The target was a bacterial dinitrogenase iron-molybdenum cofactor biosynthesis domain-containing protein. Its binding site combined strands and loops near the N-terminus with a second patch formed by later strands, loops and a helix. The binder was a 120-residue nanobody.

Target sequence: MKYQPVDPPRVFQVGFRAPVLLRDCARIELAPDEQVTFVTNSGAEYDVVRKDWGFYATPSLNGRLQQFGLRAVLVRNELAKFYILLVESGKEAAFQQYVEQEGLKLICWLDSTSALKRLQNLILET

Starting nanobody sequence: EVQLVESGGGLVQAGGSLRLSCAASGFTISDFQTTWYRQAPGKEREWVAAIFTNGGTVYADSVKGRFTISRDNSKNTVYLQMNSLKPEDTAVYYCNVWVSLGLGDYLEYWGQGTQVTVSS

The predicted pose of the binder on its target:
Amino acid sequence: MKYQPVDPPRVFQVGFRAPVLLRDCARIELAPDEQVTFVTNSGAEYDVVRKDWGFYATPSLNGRLQQFGLRAVLVRNELAKFYILLVESGKEAAFQQYVEQEGLKLICWLDSTSALKRLQNLILET
Amino acid sequence: EVQLVESGGGLVQAGGSLRLSCAASGFTISDFQTTWYRQAPGKEREWVAAIFTNGGTVYADSVKGRFTISRDNSKNTVYLQMNSLKPEDTAVYYCNVWVSLGLGDYLEYWGQGTQVTVSS
């Protein structure tokens, strides 16, 4: 793994109505089969795995990700850009407030086997 | 078509001043964050100063007090006033416009750069 801290961090503004300043702290280059784990201060976590064809962006959505305190959700913004966000279990009210503030459309939660199977059946029917 | 063109670079003696310009076409520069970067030979590109949509500014510690970023909306141009120049300020200076797509998502646009050389 090559870890390249950015010092001082690059600063850029995000958000539309209540903008915040993000600090871009590092670049990380992973070789194939290398992994980095990201954690919150409450102990929720997920990891990213490098492969020679790309990345595993998360652990299993309805398995290990959920066990480690994160819920995946598909959203769309007013520019028709689609995102998967990882919401910390127990912080759904704060997330809903963010959704309203940023004008996001919540499409579906991706954190249960039943939700994922419904999505699969919709796609395969057509 | 989005374009950024830097100008104002050149050779200057230590202690001197230069003003860099970043002229934008194809969009309104005040709608987005503009950031100046620099890259010295053999070094990584580093940010120097930024001006946000609301006019707020931020500076890297190495240039704070010496450099000033500003925007002239009537000319669709962002400036970097560089005072008290030092040999370590020698670099190619790049203008970057950062277009928020929301959520922390963005697109970046870069100019081609302008050379600044500070002689001792």

All structures and effects on binding were computed, not measured. Numbering runs sequentially along each chain rather than by an antibody scheme, and residues belong to the nanobody unless marked as the target's.

In the starting design, Gln33 of CDR1 hydrogen-bonded to the backbone of target Val11 and Gln13, while framework Tyr37 and Trp47 lay against target Arg10. CDR3 reached from target Phe12 to the patch around target Tyr83. Each step modified the current lead, the best design up to that point, and was judged against it.

Step 1, Asp105Trp, was predicted to come out behind the starting design. In CDR3, Asp105 had rested against target Tyr83 and hydrogen-bonded to it, whereas the variant could not be placed confidently on the target. A bulky indole probably could not replace a small hydrogen-bond acceptor there.

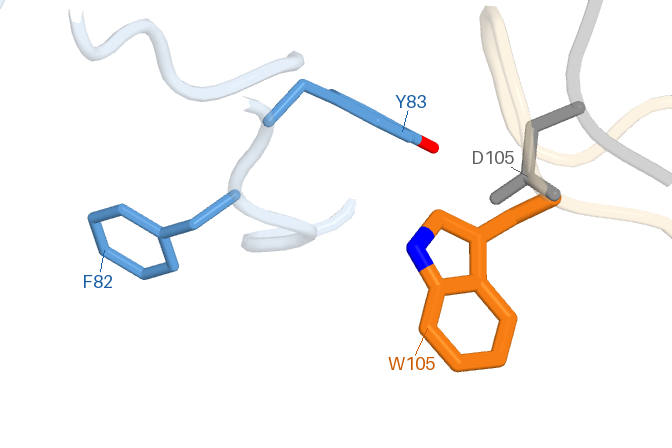
Asp105Trp beside target Phe82 and Tyr83, with the old side chain gray, the new one orange and target residues blue. In every panel, a dashed line is a polar contact in that particular model; the text counts only contacts that most of the models share.

Step 2 combined Ser100Asn, Leu103Met, Gly104Val and Tyr106Arg in CDR3, and was predicted to bind better than the starting design. Ser100 had only grazed the target, but Asn100 settled against target Val14, Gly15 and Phe16 and hydrogen-bonded to that glycine's backbone. Met103 added a backbone-to-backbone bond to the same glycine and exchanged contact with target Tyr98 for Glu102. Val104 made little contact, and Arg106 stayed on target Phe12, though near the like charge of target Arg10. The new hydrogen bonds plausibly helped, but no change was isolated. All four were carried forward.

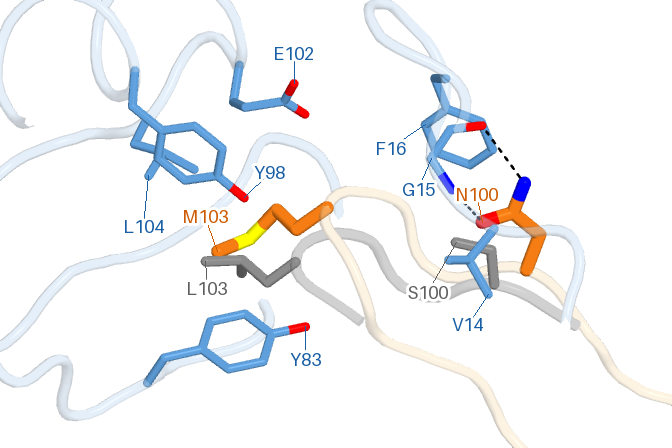
Leu103Met and Ser100Asn with target Val14, Gly15, Phe16, Tyr83 and Glu102.

In step 3, predicted binding after Asn54Asp and Val58Leu was better than that of the current lead. Neither CDR2 position had made steady contact before. Asp54 still made none, but the longer Leu58 reached target Val11, making added hydrophobic contact the likelier explanation. Both changes were kept.

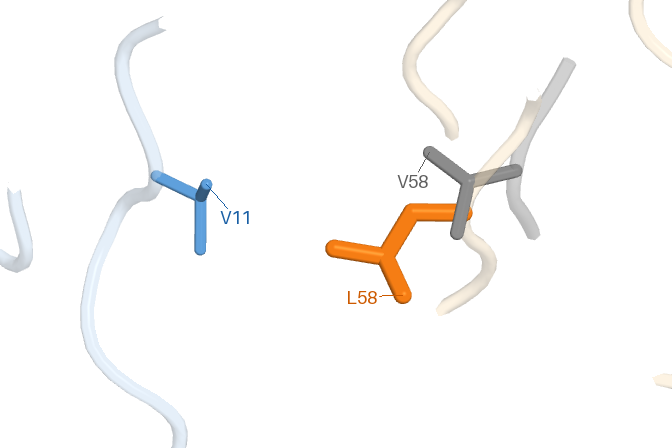
Val58Leu with target Val11.

The computed effect of step 4, Asn100Gly with Met103Leu, was a large reduction in binding. No reliable complex emerged. Both original residues had bonded to target Gly15, and glycine at 100 would remove the side-chain amide while probably loosening the loop.

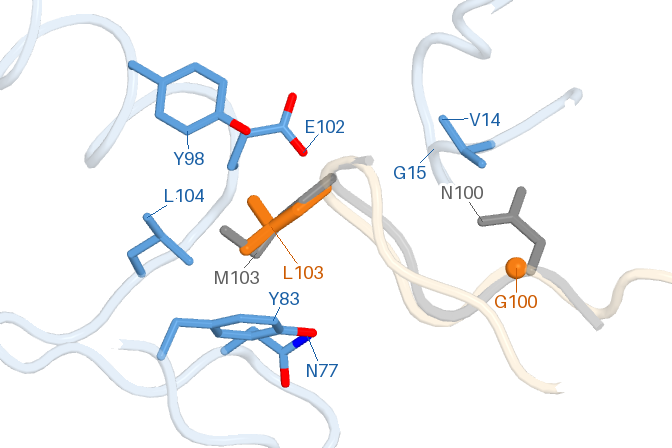
Met103Leu and Asn100Gly with target Val14, Gly15, Asn77 and Tyr83.

Step 5, comprising Phe52Ile, Asn100Val, Leu101Val and Arg106Lys, gave a large loss of predicted affinity. In the lead, Phe52 touched target Val11, Gln13 and Leu21, the Leu101 backbone bonded to target Asn77, and Arg106 touched target Val14. The variant's placement was uncertain, although valine could not have reproduced the side-chain hydrogen bond of Asn100.

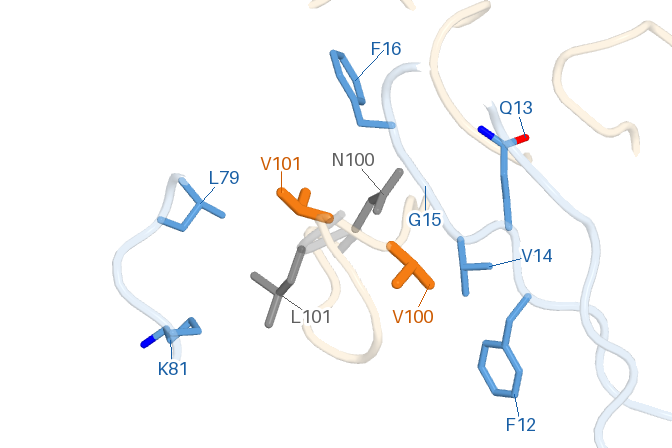
Asn100Val and Leu101Val with target Val14, Gly15, Phe16 and Lys81.

Under Phe52Leu, Asn100Leu, Leu101Phe and Asp105Asn in step 6, modelled affinity fell sharply. No dependable binding geometry was found, so the cause remained unresolved. Leucine at 100 resembled asparagine in size but had no side-chain donor for the target backbone.

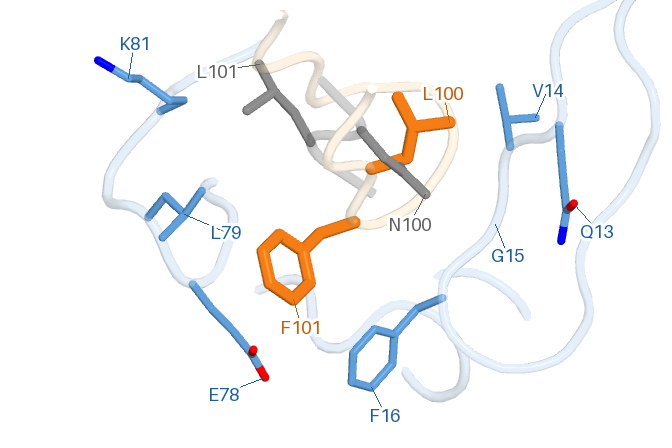
Asn100Leu and Leu101Phe with target Gly15, Phe16, Leu79 and Lys81.

Step 7, Val104Ile with Asp105Met, was expected to fall far behind the current lead. Its contacts could not be assigned with confidence. Since Val104 had only brushed the target, removal of the Asp105 hydrogen bond to target Tyr83 was the more evident suspect.

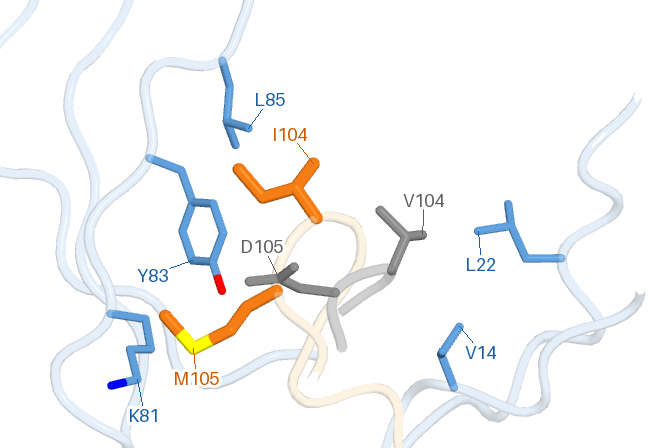
Asp105Met and Val104Ile laid onto the earlier design's pose, with target Val14, Leu22 and Tyr83.

Step 8 introduced Leu58Ile, Leu101Asn, Gly102Arg and Asp105Pro, and was predicted to bind far worse than the current lead. The nanobody found no well-defined position. Proline removed the carboxylate that had engaged target Tyr83, and both it and the replacement of Gly102 may have constrained the CDR3 backbone.

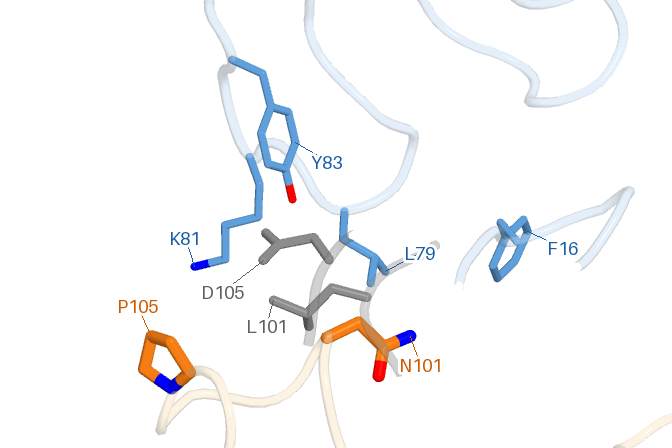
Leu101Asn and Asp105Pro with target Phe16, Leu79, Lys81 and Tyr83.

In step 9, predicted binding after Phe52Gly was about on par with the current lead. The ring's contacts disappeared, as did the Gln33 bonds to the target backbone. Meanwhile Trp98 gained contact with target Gln13, and Arg106 formed a salt bridge with target Asp24 while nearing target Arg10. These shifts may have offset one another. The lead retained Phe52.

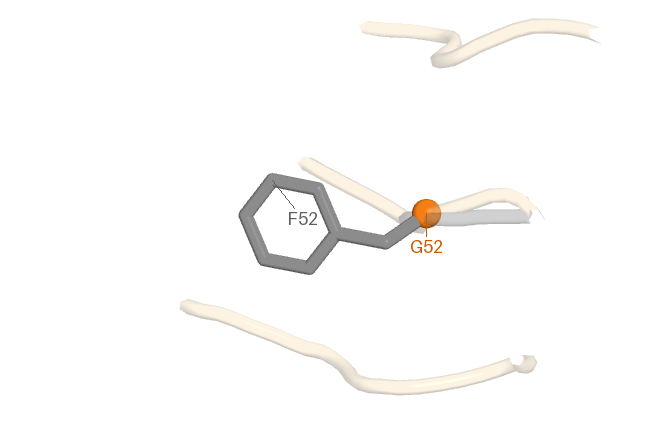
Phe52Gly, with the old binder laid onto the new pose and no target residue close enough to draw.

The computed effect of step 10, Trp98Ala, was a large improvement in binding. This CDR3 tryptophan had lain against target Arg10 and Phe12, and alanine kept only the latter contact. Glu108 now also reached target Phe12, and Arg106 bridged to target Asp24, although close to target Arg10. Removing the indole probably let neighbouring side chains fit better, since the same salt bridge had brought no net gain in step 9. This variant became the current lead.

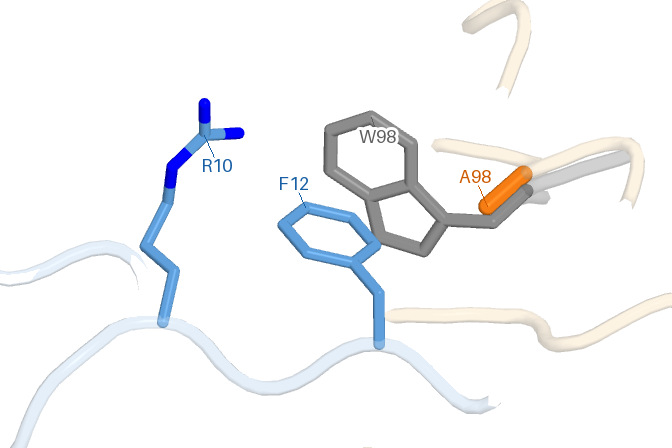
Trp98Ala with target Arg10 and Phe12.

Step 11, Leu101Tyr with Arg106Tyr, gave a large loss of predicted affinity. Tyr101 preserved the contacts with target Asn77 and Lys81. Tyr106 lay against target Phe12 and Leu22 but gave up the salt bridge, and Asn100 lost its packing against target Gly15 and Phe16. Aromatic contact apparently did not compensate.

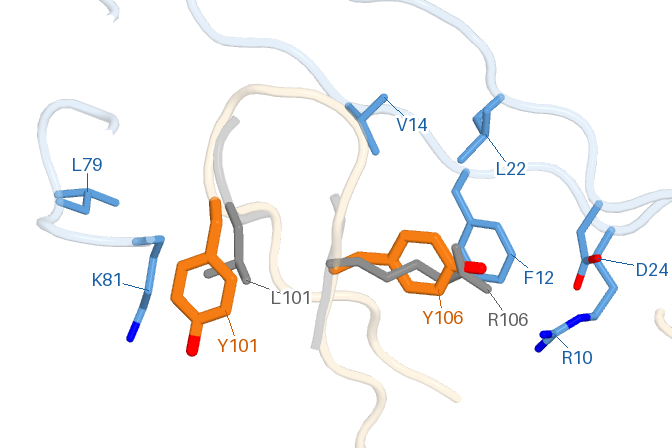
Arg106Tyr and Leu101Tyr with target Phe12, Leu22, Asp24 and Lys81.

Under Leu58Glu, Asn100Gly, Val104Gly and Arg106Tyr in step 12, modelled affinity dropped steeply. Glu58 scarcely reached target Val11, Gly100 lost the hold on the target loop, and Tyr106 again lacked the charge to pair with target Asp24. Position 104 remained marginal. Any of these losses could have contributed.

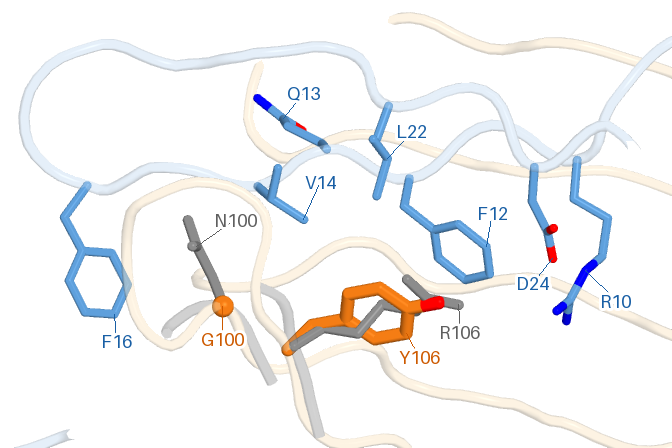
Arg106Tyr and Asn100Gly with target Phe12, Val14, Phe16 and Asp24.

Step 13, with Gln33Leu, Gly102Val, Asp105Ile and Glu108Asp, was expected to trail the current lead by a wide margin. No convincing complex was obtained. Hydrocarbon side chains had replaced hydrogen-bonding ones at 33 and 105, and Glu108, which formed a salt bridge with target Arg10 in the lead, had been shortened.

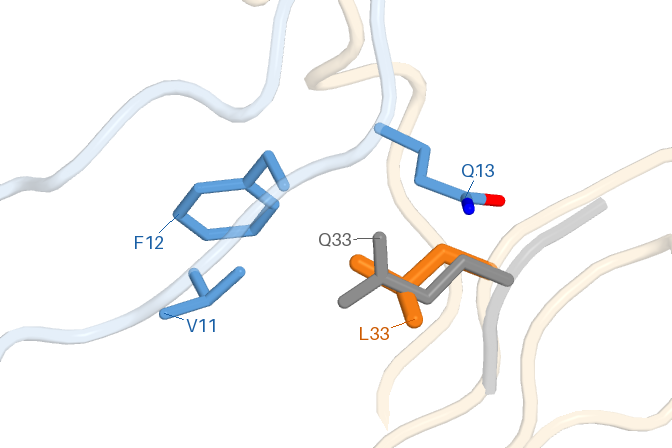
Gln33Leu laid onto the earlier design's pose, with target Val11, Phe12 and Gln13.

Step 14 brought Phe52Leu, Asp54Ser, Arg106His and Glu108Asp, and was predicted to bind far worse than the current lead. Leu52 still touched target Gln13, and position 54 had little contact to lose. His106 stayed on target Phe12 without bridging to target Asp24, while the shorter Asp108 hardly reached target Arg10 or Phe12. Loss of both salt bridges was a likely cause.

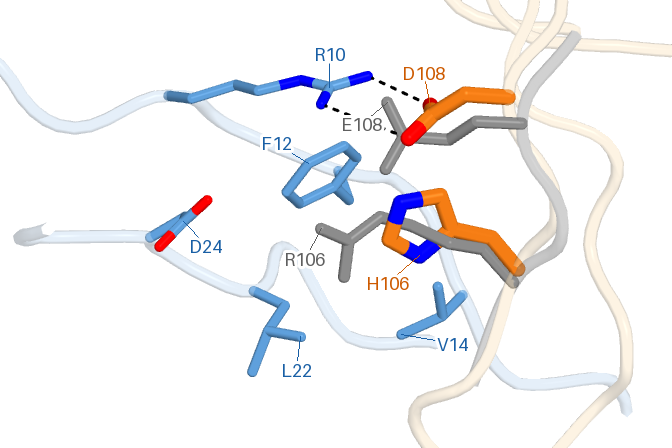
Arg106His and Glu108Asp with target Arg10, Phe12 and Asp24.

The computed effect of step 15, Thr53Ser with Glu108Leu, was a reduction in binding. Ser53 hydrogen-bonded to target Gln13, which Thr53 had only skimmed in the lead. Leu108 kept contact with target Phe12 but could not pair with target Arg10, and the Arg106 salt bridge also disappeared. The lost charge pairs seemingly outweighed the new bonds.

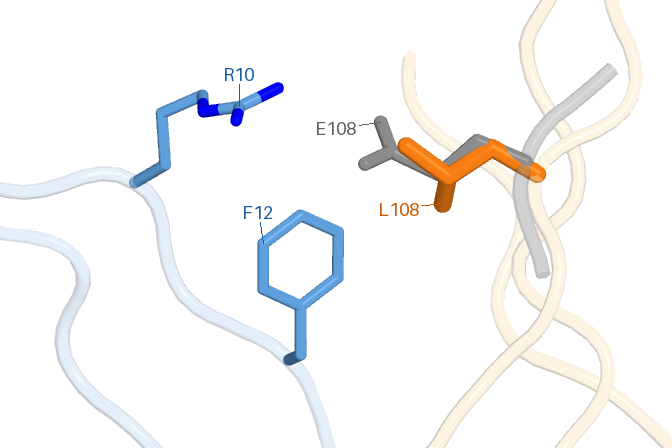
Glu108Leu with target Arg10 and Phe12.

Step 16, Gly102Tyr, gave a large loss of predicted affinity. Glycine had made only glancing contact, whereas tyrosine lay against target Phe16, Asn77, Tyr83 and Leu104. However, Asn100 lost its hydrogen bond and packing with target Gly15, and Trp47 shifted from target Arg10 to Val11. The ring probably gained its contacts by displacing more valuable ones.

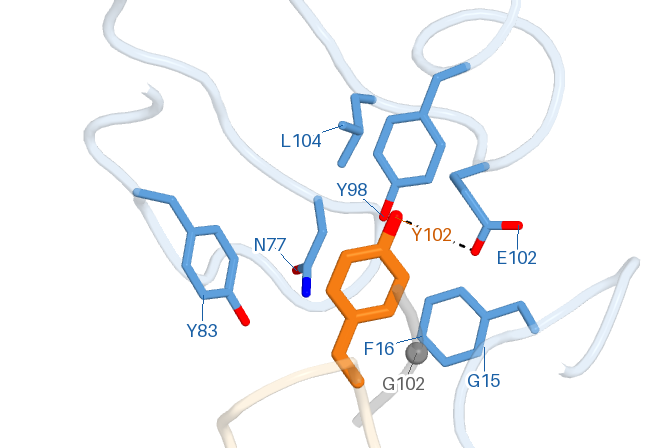
Gly102Tyr with target Gly15, Phe16, Asn77, Tyr83 and Leu104.

The best design was that of step 10, which was predicted to bind far better than the start and had a confidently modelled interface. It carried Asn54Asp, Val58Leu, Trp98Ala, Ser100Asn, Leu103Met, Gly104Val and Tyr106Arg.

Final nanobody sequence: EVQLVESGGGLVQAGGSLRLSCAASGFTISDFQTTWYRQAPGKEREWVAAIFTDGGTLYADSVKGRFTISRDNSKNTVYLQMNSLKPEDTAVYYCNVAVNLGMVDRLEYWGQGTQVTVSS

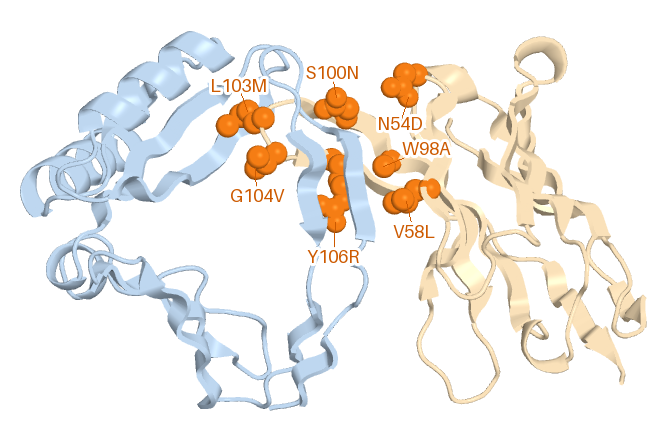
The final complex, with the target pale blue, the binder pale orange and side chains that differ from the start as orange spheres.

Overall, the predictions favored a binder that hydrogen-bonded to the target's backbone, through Gln33 at target Val11 and Gln13 and through Asn100 and the Met103 backbone at target Gly15. They also favored Asp105 at target Tyr83, a hydrophobic Leu58 at target Val11, and long charged side chains, Arg106 and Glu108, opposite target Asp24 and Arg10 respectively. Single changes gave the clearest support to a small residue at 98, glycine at 102 and aspartate at 105, and suggested that the ring at 52 was dispensable; the other preferences rested on combined changes. The changes to avoid were large aromatics at 98, 102 or 105, loss of the amide at 100, and shorter or uncharged side chains at 106 and 108.